Student: A leucine on one of the target's strands lies beneath a helix of the starting binder. What surrounds it? The target is an MSP domain-containing protein from Cellvibrio, and the design is an 87-residue minibinder.

Target sequence: MEGTNTAVVGIGVDKQGIPFLAAKEIIVAPGQKILFAGPDEFIVVFKKKKSPNRKIENPSKNGVVVISVPNQIFEQSEFVEEFRKNSEVRFSYGVIVNGKELDPDIIVRRR

Starting binder: QLFFFGVLTPKQILKFLFEFDIKDLFEKFSPKEIEKELKKRYSRTKTVLNFLLKNSDEKMQKEAKENLKKLEKEYEKLMEEVKKKAQ

Predicted complex (target, then binder):
Amino acid sequence: MEGTNTAVVGIGVDKQGIPFLAAKEIIVAPGQKILFAGPDEFIVVFKKKKSPNRKIENPSKNGVVVISVPNQIFEQSEFVEEFRKNSEVRFSYGVIVNGKELDPDIIVRRR
Amino acid sequence: QLFFFGVLTPKQILKFLFEFDIKDLFEKFSPKEIEKELKKRYSRTKTVLNFLLKNSDEKMQKEAKENLKKLEKEYEKLMEEVKKKAQ
């Protein structure tokens, strides 16, 4: 499929109120958008001050968070070495729902 | 851990954001609670599908439009069911 499409990640809450994700890791490309959608309001929080959109806390509006990955993300000084070394840049993040947190990853690779 | 890559389809979005656990919802909750939950799911699912209409390729836009129509039909049907249950 086309790498230009929005990657949609569903955030679920089980019967005990514990959040879960449809995918533990998501792989996206520069310029791609990531849409998180959940049953309640939530916060996407990037770890180690390392964020694809330079925002650490991303609170939802109407149960949705959109993260846009810059086209030139691999050329940014903070990510150049990781990309050279690993051919990818990894962003650890947490999703906080009802005071509970999951810690999945976003991996940015070229198509 | 993950080997399922790519974008969730509009059909999967409808399934995971709107249709999940509908039977449990109707079995375990009052008509007022069901109505509130369905309205919330509808608003969110519609928001996501509309976002895809504006921010995806033409093939994805077509699929999003088809599933928006399905969402409307399902929402109408379920809200009618809520009204009947409330009588």

Tutor: Every structure and binding effect here is predicted by computation, and none is measured at the bench. That leucine is target Leu35, covered by Val48 and Phe51 of the binder's third helix. The same helix meets the target loop from Gly38 to Asp40 and hydrogen-bonds to target Asn62. Other binder contacts run along the target from Asn5 to Val8.

Student: The first round mutates binder arginine 44 to serine, in the third helix. What happens?

Tutor: Predicted affinity decreases sharply. Arg44 hydrogen-bonds to the backbone of target Gly38 and Pro39 and rests against Gly38. Serine is probably too short to do this, though the variant cannot be placed reliably on the target. The starting design remains the incumbent, the best so far.

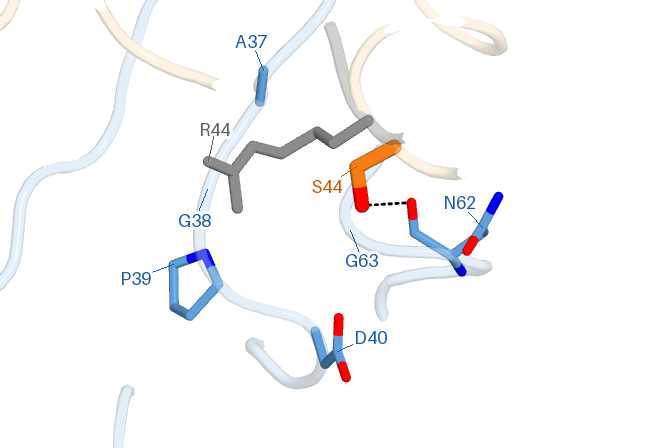
Arginine 44 to serine near target Gly38, Pro39 and Asp40, with the old side chain gray, the new one orange and target residues blue. Dashes in these pictures mark polar contacts in a single prediction; the discussion ignores those that don't recur across predictions.

Student: What about aspartate 57 to arginine, in a binder loop?

Tutor: It underperforms in silico and is dropped. The backbone of Asp57 hydrogen-bonds to target Asn5. Arginine reverses the charge and adds bulk, which might disturb the loop, but its pose is too uncertain to tell.

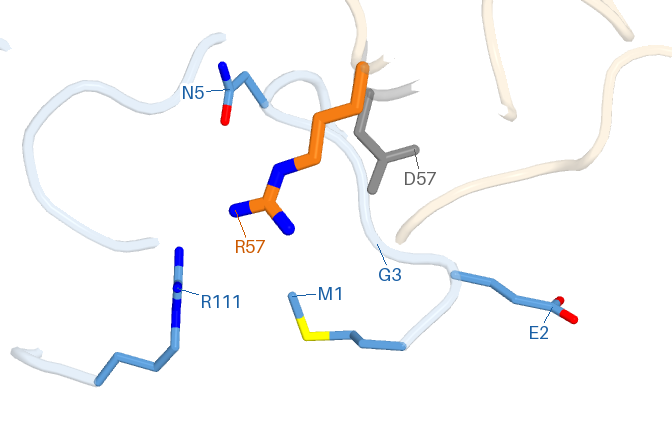
Aspartate 57 to arginine, with target Glu2, Asn5 and Arg111.

Student: And methionine 60 to glutamine, in the binder's fourth helix?

Tutor: This mutation is predicted to be advantageous and joins the incumbent. Met60 lies against target Asn5, whereas glutamine only brushes Asn5 and Thr6. Binder Asn55 gains a bond between its backbone and that of target Thr6, although Arg44 loses its bond to target Pro39. An amide may suit this polar stretch better than a greasy side chain.

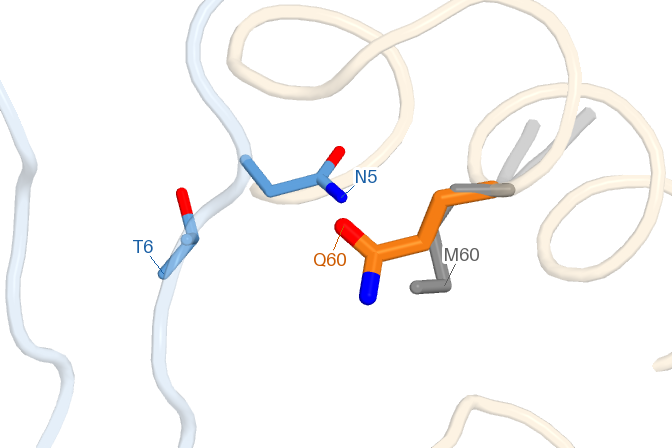
Methionine 60 to glutamine beside target Asn5 and Thr6.

Student: How does leucine 8 to valine fare, in the loop after the binder's first strand?

Tutor: It is predicted to be tolerated, with no clear gain, so leucine stays. Both side chains touch target Val8. The backbone pairing with that residue disappears, while binder Asp57 and Gln60 gain hydrogen bonds to target Thr4 and Thr6, so the changes may cancel.

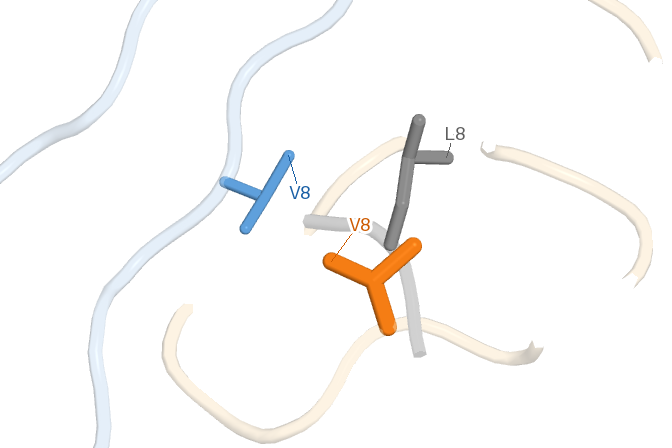
Binder leucine 8 to valine beside target Val8.

Student: What does binder arginine 44 to threonine do?

Tutor: Predicted affinity is lower, and arginine is retained. In the incumbent, Arg44 bonds to the backbone of target Gly38 and leans on Gly63; threonine merely grazes Asn62. Together with the serine result, this suggests that the position needs a long hydrogen-bond donor to reach the target's backbone.

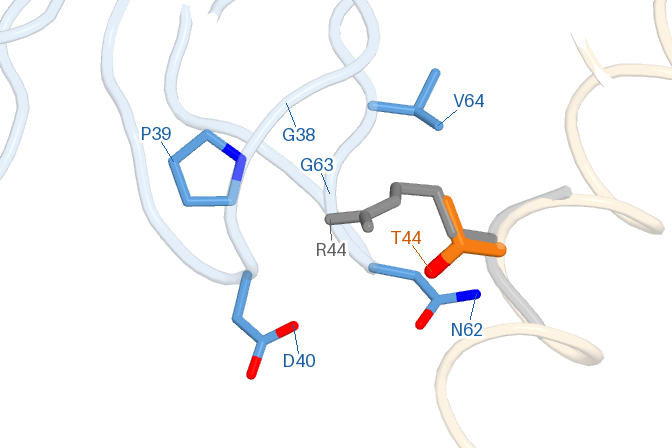
Arginine 44 to threonine among target Gly38, Asn62 and Gly63.

Student: And phenylalanine 3 to isoleucine, in the binder's first strand?

Tutor: The variant outperforms the incumbent in silico and replaces it. Phe3 sits against target Phe20, yet isoleucine has no lasting contact with the target. The contacts do not explain this gain.

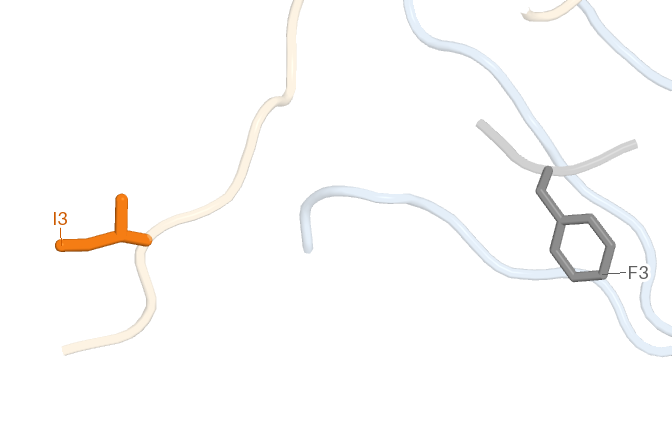
Phenylalanine 3 to isoleucine, with the old binder overlaid on the new pose and no target residue close enough to draw.

Student: What follows from phenylalanine 16 to histidine, in the binder's first helix, with lysine 40 to glycine, in its third?

Tutor: The pair is predicted to destabilize the complex and is discarded. Phe16 covers target Gly10 and Ile11, and Lys40 forms a salt bridge with target Asp40. Neither replacement holds a contact. Losing hydrophobic cover or charge pairing could be responsible, and glycine also tends to weaken helices.

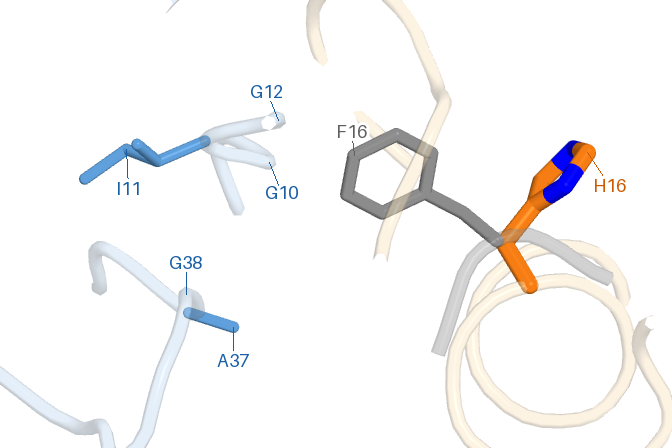
Phenylalanine 16 to histidine near target Gly10, Ile11 and Gly12.

Student: How about phenylalanine 5 to isoleucine with glycine 6 to methionine, both in the binder's first strand?

Tutor: Predicted affinity increases, and both are carried forward. The old residues hardly reach the target. Now the pose shifts: Ile5 nestles against target Ile11, Val95, Leu102 and Pro104 and pairs its backbone with Ala23, while Met6 pairs with target Gly10. Binder Leu2 also pairs with target Asp14, and Ile3 reaches target Val97, though the Lys40 salt bridge is lost.

The strand seems to settle in as a sheet partner. Isoleucine favors strands and suits that hydrophobic patch, and replacing glycine may stiffen the backbone, but neither mutation can be credited alone.

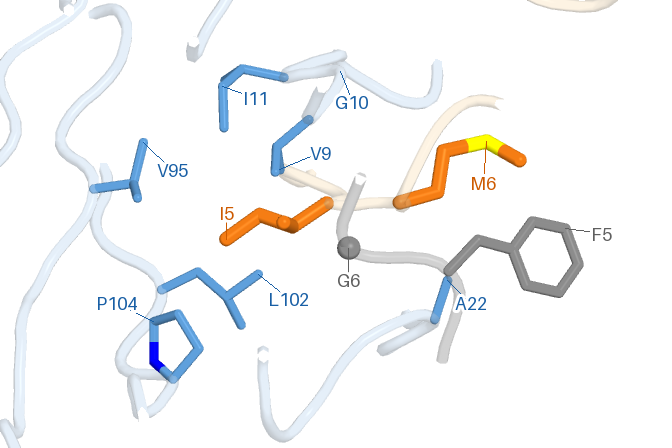
Phenylalanine 5 to isoleucine and glycine 6 to methionine near target Gly10, Ile11, Val95 and Leu102, with the old binder overlaid on the new pose.

Student: What of glutamine 1 to tyrosine, at the binder's tip, with leucine 52 to tryptophan, in its third helix?

Tutor: Together they are predicted to be severely damaging, so neither is kept. Tyrosine preserves the contact with target Val13 and adds Lys15. Leu52 touches target Thr6 and Val8, but tryptophan keeps only Val8. The binder's Leu17 and Phe20 also leave target Gly38 and Pro39. Perhaps the bulky tryptophan fits poorly, though tyrosine may contribute.

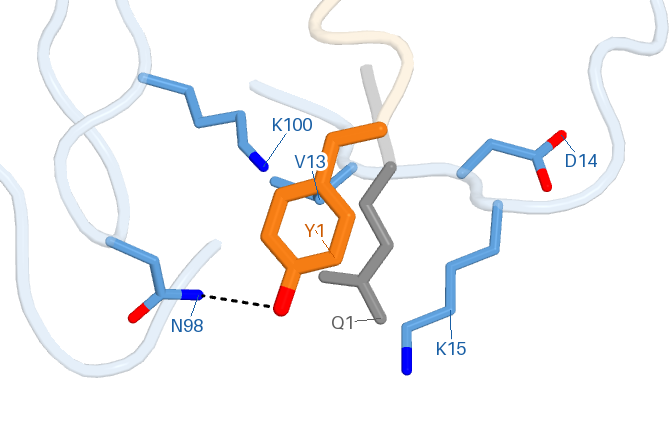
Glutamine 1 to tyrosine beside target Val13, Asp14 and Lys15.

Student: And binder glutamine 1 to methionine with aspartate 57 to histidine?

Tutor: Predicted affinity is much lower, and the incumbent stands. Methionine lets go of target Val13. Histidine lies against target Gly3 and Asn5, giving up the backbone pairing of Asp57 with target Thr4. The pose shifts, and the binder strand loses its bond to target Asp14 and its contacts with Val97 and Lys100. Both replacements of Asp57 so far accompany a decline, hinting that the loop prefers aspartate, but this round does not isolate it.

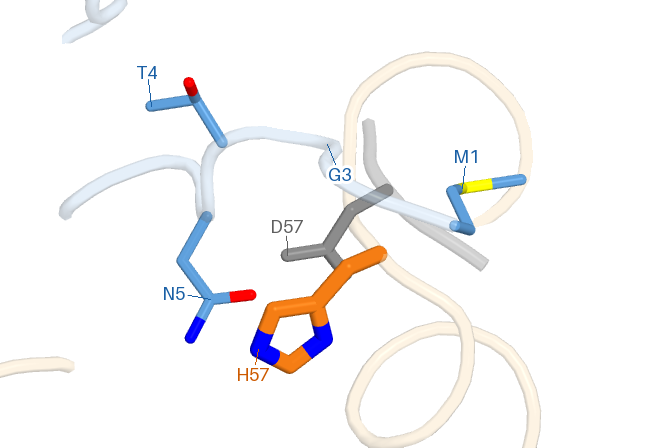
Aspartate 57 to histidine beside target Gly3, Thr4 and Asn5.

Student: What happens with binder methionine 6 to alanine and glutamine 60 to methionine?

Tutor: This design underperforms badly in silico and is set aside. Alanine loses the backbone pairing with target Gly10. Gln60, which by now rests on target Asn5 and Thr6 and bonds to the Thr6 backbone, gives way to a methionine that only skims Asn5. That fits the earlier preference for glutamine, and alanine may also support the strand less well.

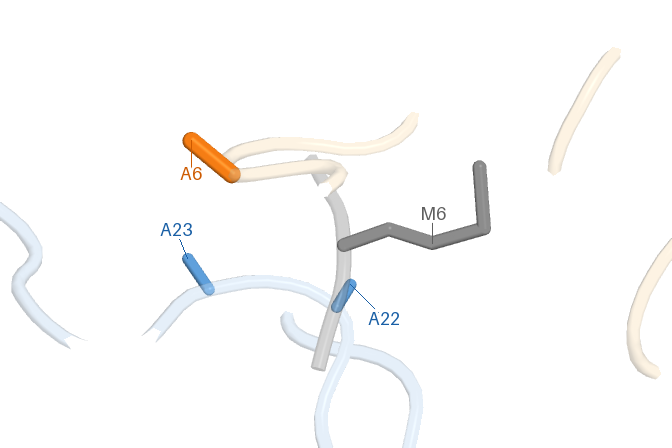
Methionine 6 to alanine near target Ala22 and Ala23, with the old binder overlaid on the new pose.

Student: How about phenylalanine 4 to tyrosine, in the binder strand, with serine 56 to methionine, in the loop after its third helix?

Tutor: They are predicted to destabilize the complex greatly, and both are rejected. Phe4 pairs its backbone with target Gly12 and lies across target Gly12, Val13, Asp14 and Phe20. Ser56 hydrogen-bonds to target Thr6. The variant has no trustworthy pose, so I can only suggest that adding a hydroxyl to a snug ring, or removing one from the loop, is costly.

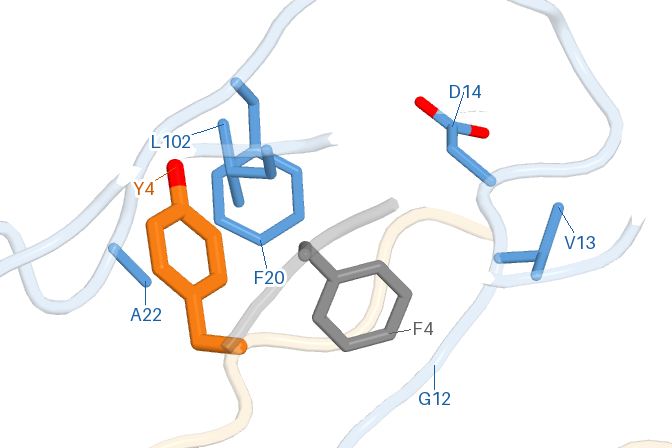
Phenylalanine 4 to tyrosine near target Gly12, Val13, Asp14 and Phe20, with the variant overlaid on the earlier design's pose.

Student: And glutamate 58 to lysine, in the binder's fourth helix?

Tutor: Predicted affinity is essentially unchanged, so glutamate stays. Neither residue has a persistent target contact, which probably explains why reversing the charge matters so little.

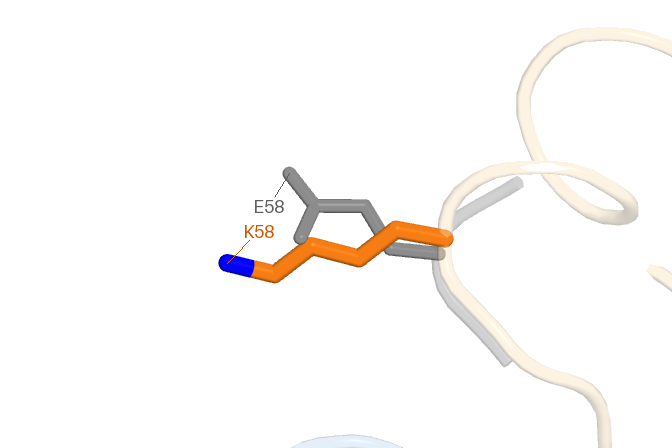
Glutamate 58 to lysine, with no target residue close enough to draw.

Student: What about binder phenylalanine 4 to methionine with aspartate 21 to tryptophan, a loop position?

Tutor: The combination is predicted to be damaging and is not adopted. Methionine keeps the backbone pairing with target Gly12, but of the ring's broad packing, only the contact with target Phe20 survives. Tryptophan trades the salt bridge between Asp21 and target Lys15 for glancing contact with target Asp14 and Gln16. Either loss could account for the result.

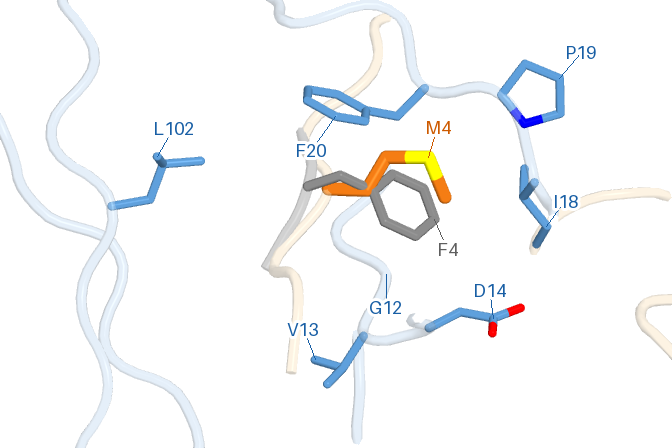
Phenylalanine 4 to methionine among target Gly12, Val13, Asp14 and Phe20.

Student: How does phenylalanine 51 to methionine do, in the binder's third helix?

Tutor: Predicted affinity decreases, so phenylalanine remains. Its ring spans target Lys33, Leu35 and Val66, whereas methionine reaches only Leu35 and Val66. Binder Leu17 and Phe20 also slip off target Gly38 and Pro39. A broad, rigid ring probably covers this sheet surface better than a thin, flexible chain.

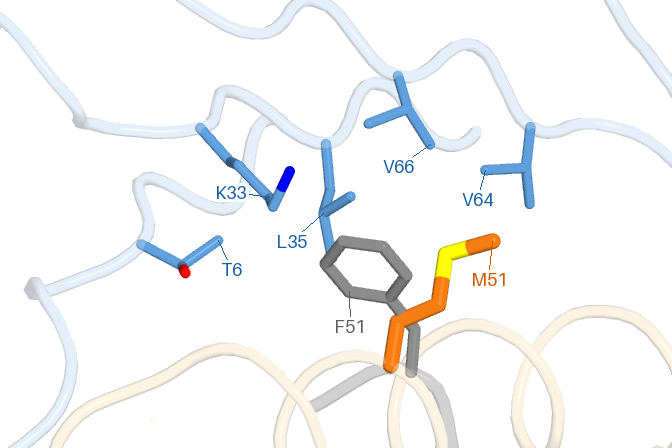
Phenylalanine 51 to methionine over target Lys33, Leu35 and Val66.

Student: And leucine 2 to histidine, in the binder strand, with glutamine 61 to arginine, in its fourth helix?

Tutor: The pair is predicted to stabilize the complex and gives a new incumbent. Histidine retains the backbone pairing with target Asp14 but loses leucine's packing against Gly17, Ile18 and Pro19. Position 61 has no steady contact before or after. Binder Phe4 exchanges target Phe20 for Pro19, and Ile5 exchanges target Ile11 and Val95 for Ala23 and Ile26. These trades do not clearly explain the gain or show which mutation supplies it.

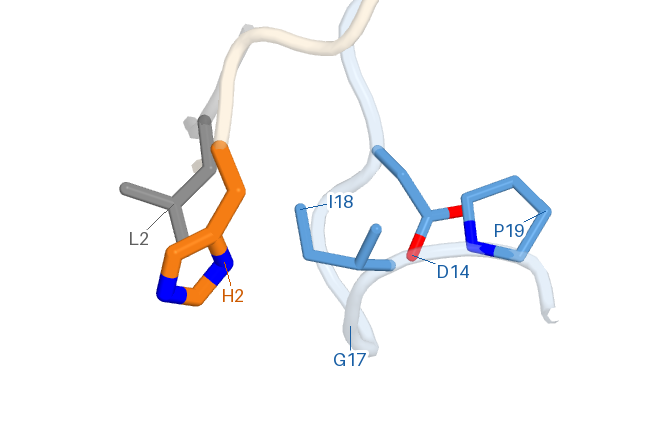
Leucine 2 to histidine near target Asp14, Gly17, Ile18 and Pro19.

Student: Which design comes out best overall?

Tutor: That latest incumbent, with a confidently modelled interface and far higher predicted affinity than the start. It carries leucine 2 to histidine, phenylalanine 3 to isoleucine, phenylalanine 5 to isoleucine, glycine 6 to methionine, methionine 60 to glutamine and glutamine 61 to arginine.

Final binder: QHIFIMVLTPKQILKFLFEFDIKDLFEKFSPKEIEKELKKRYSRTKTVLNFLLKNSDEKQRKEAKENLKKLEKEYEKLMEEVKKKAQ

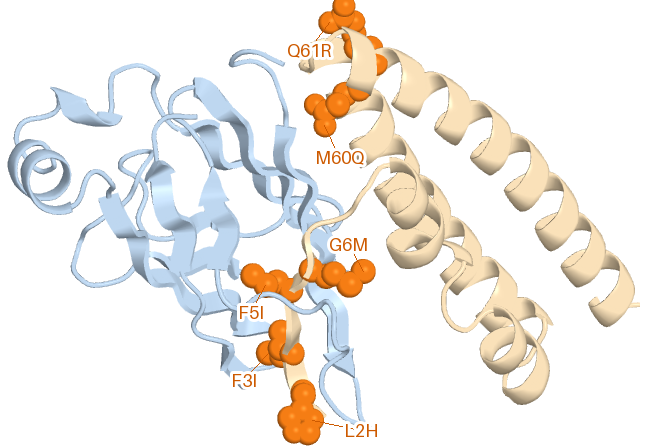
The final complex, with the target pale blue, the binder pale orange and side chains that differ from the start as orange spheres.

Student: So what does this target want from a binder?

Tutor: The predictions favor a binder strand whose positions 2, 4, 5 and 6 pair with the backbone of target Asp14, Gly12, Ala23 and Gly10. Branched hydrophobic residues at binder positions 3 and 5 meet the patch around target Leu102, alongside phenylalanine at 4 and methionine at 6.

On the third helix, they favor an aromatic ring at 51 over target Leu35, and arginine at 44 reaching the backbone of target Gly38. Against target Thr4 to Thr6, they favor polar binder residues: aspartate at 57, glutamine at 60 and possibly serine at 56.

They argue against shortening binder Arg44, putting arginine at 57, or using methionine at 51 or 60. Less certainly, because those mutations come in pairs, they discourage enlarging Leu52, replacing Gln1, Phe4, Met6 or Phe16, and removing the charges of Asp21 and Lys40, which can pair with target Lys15 and Asp40.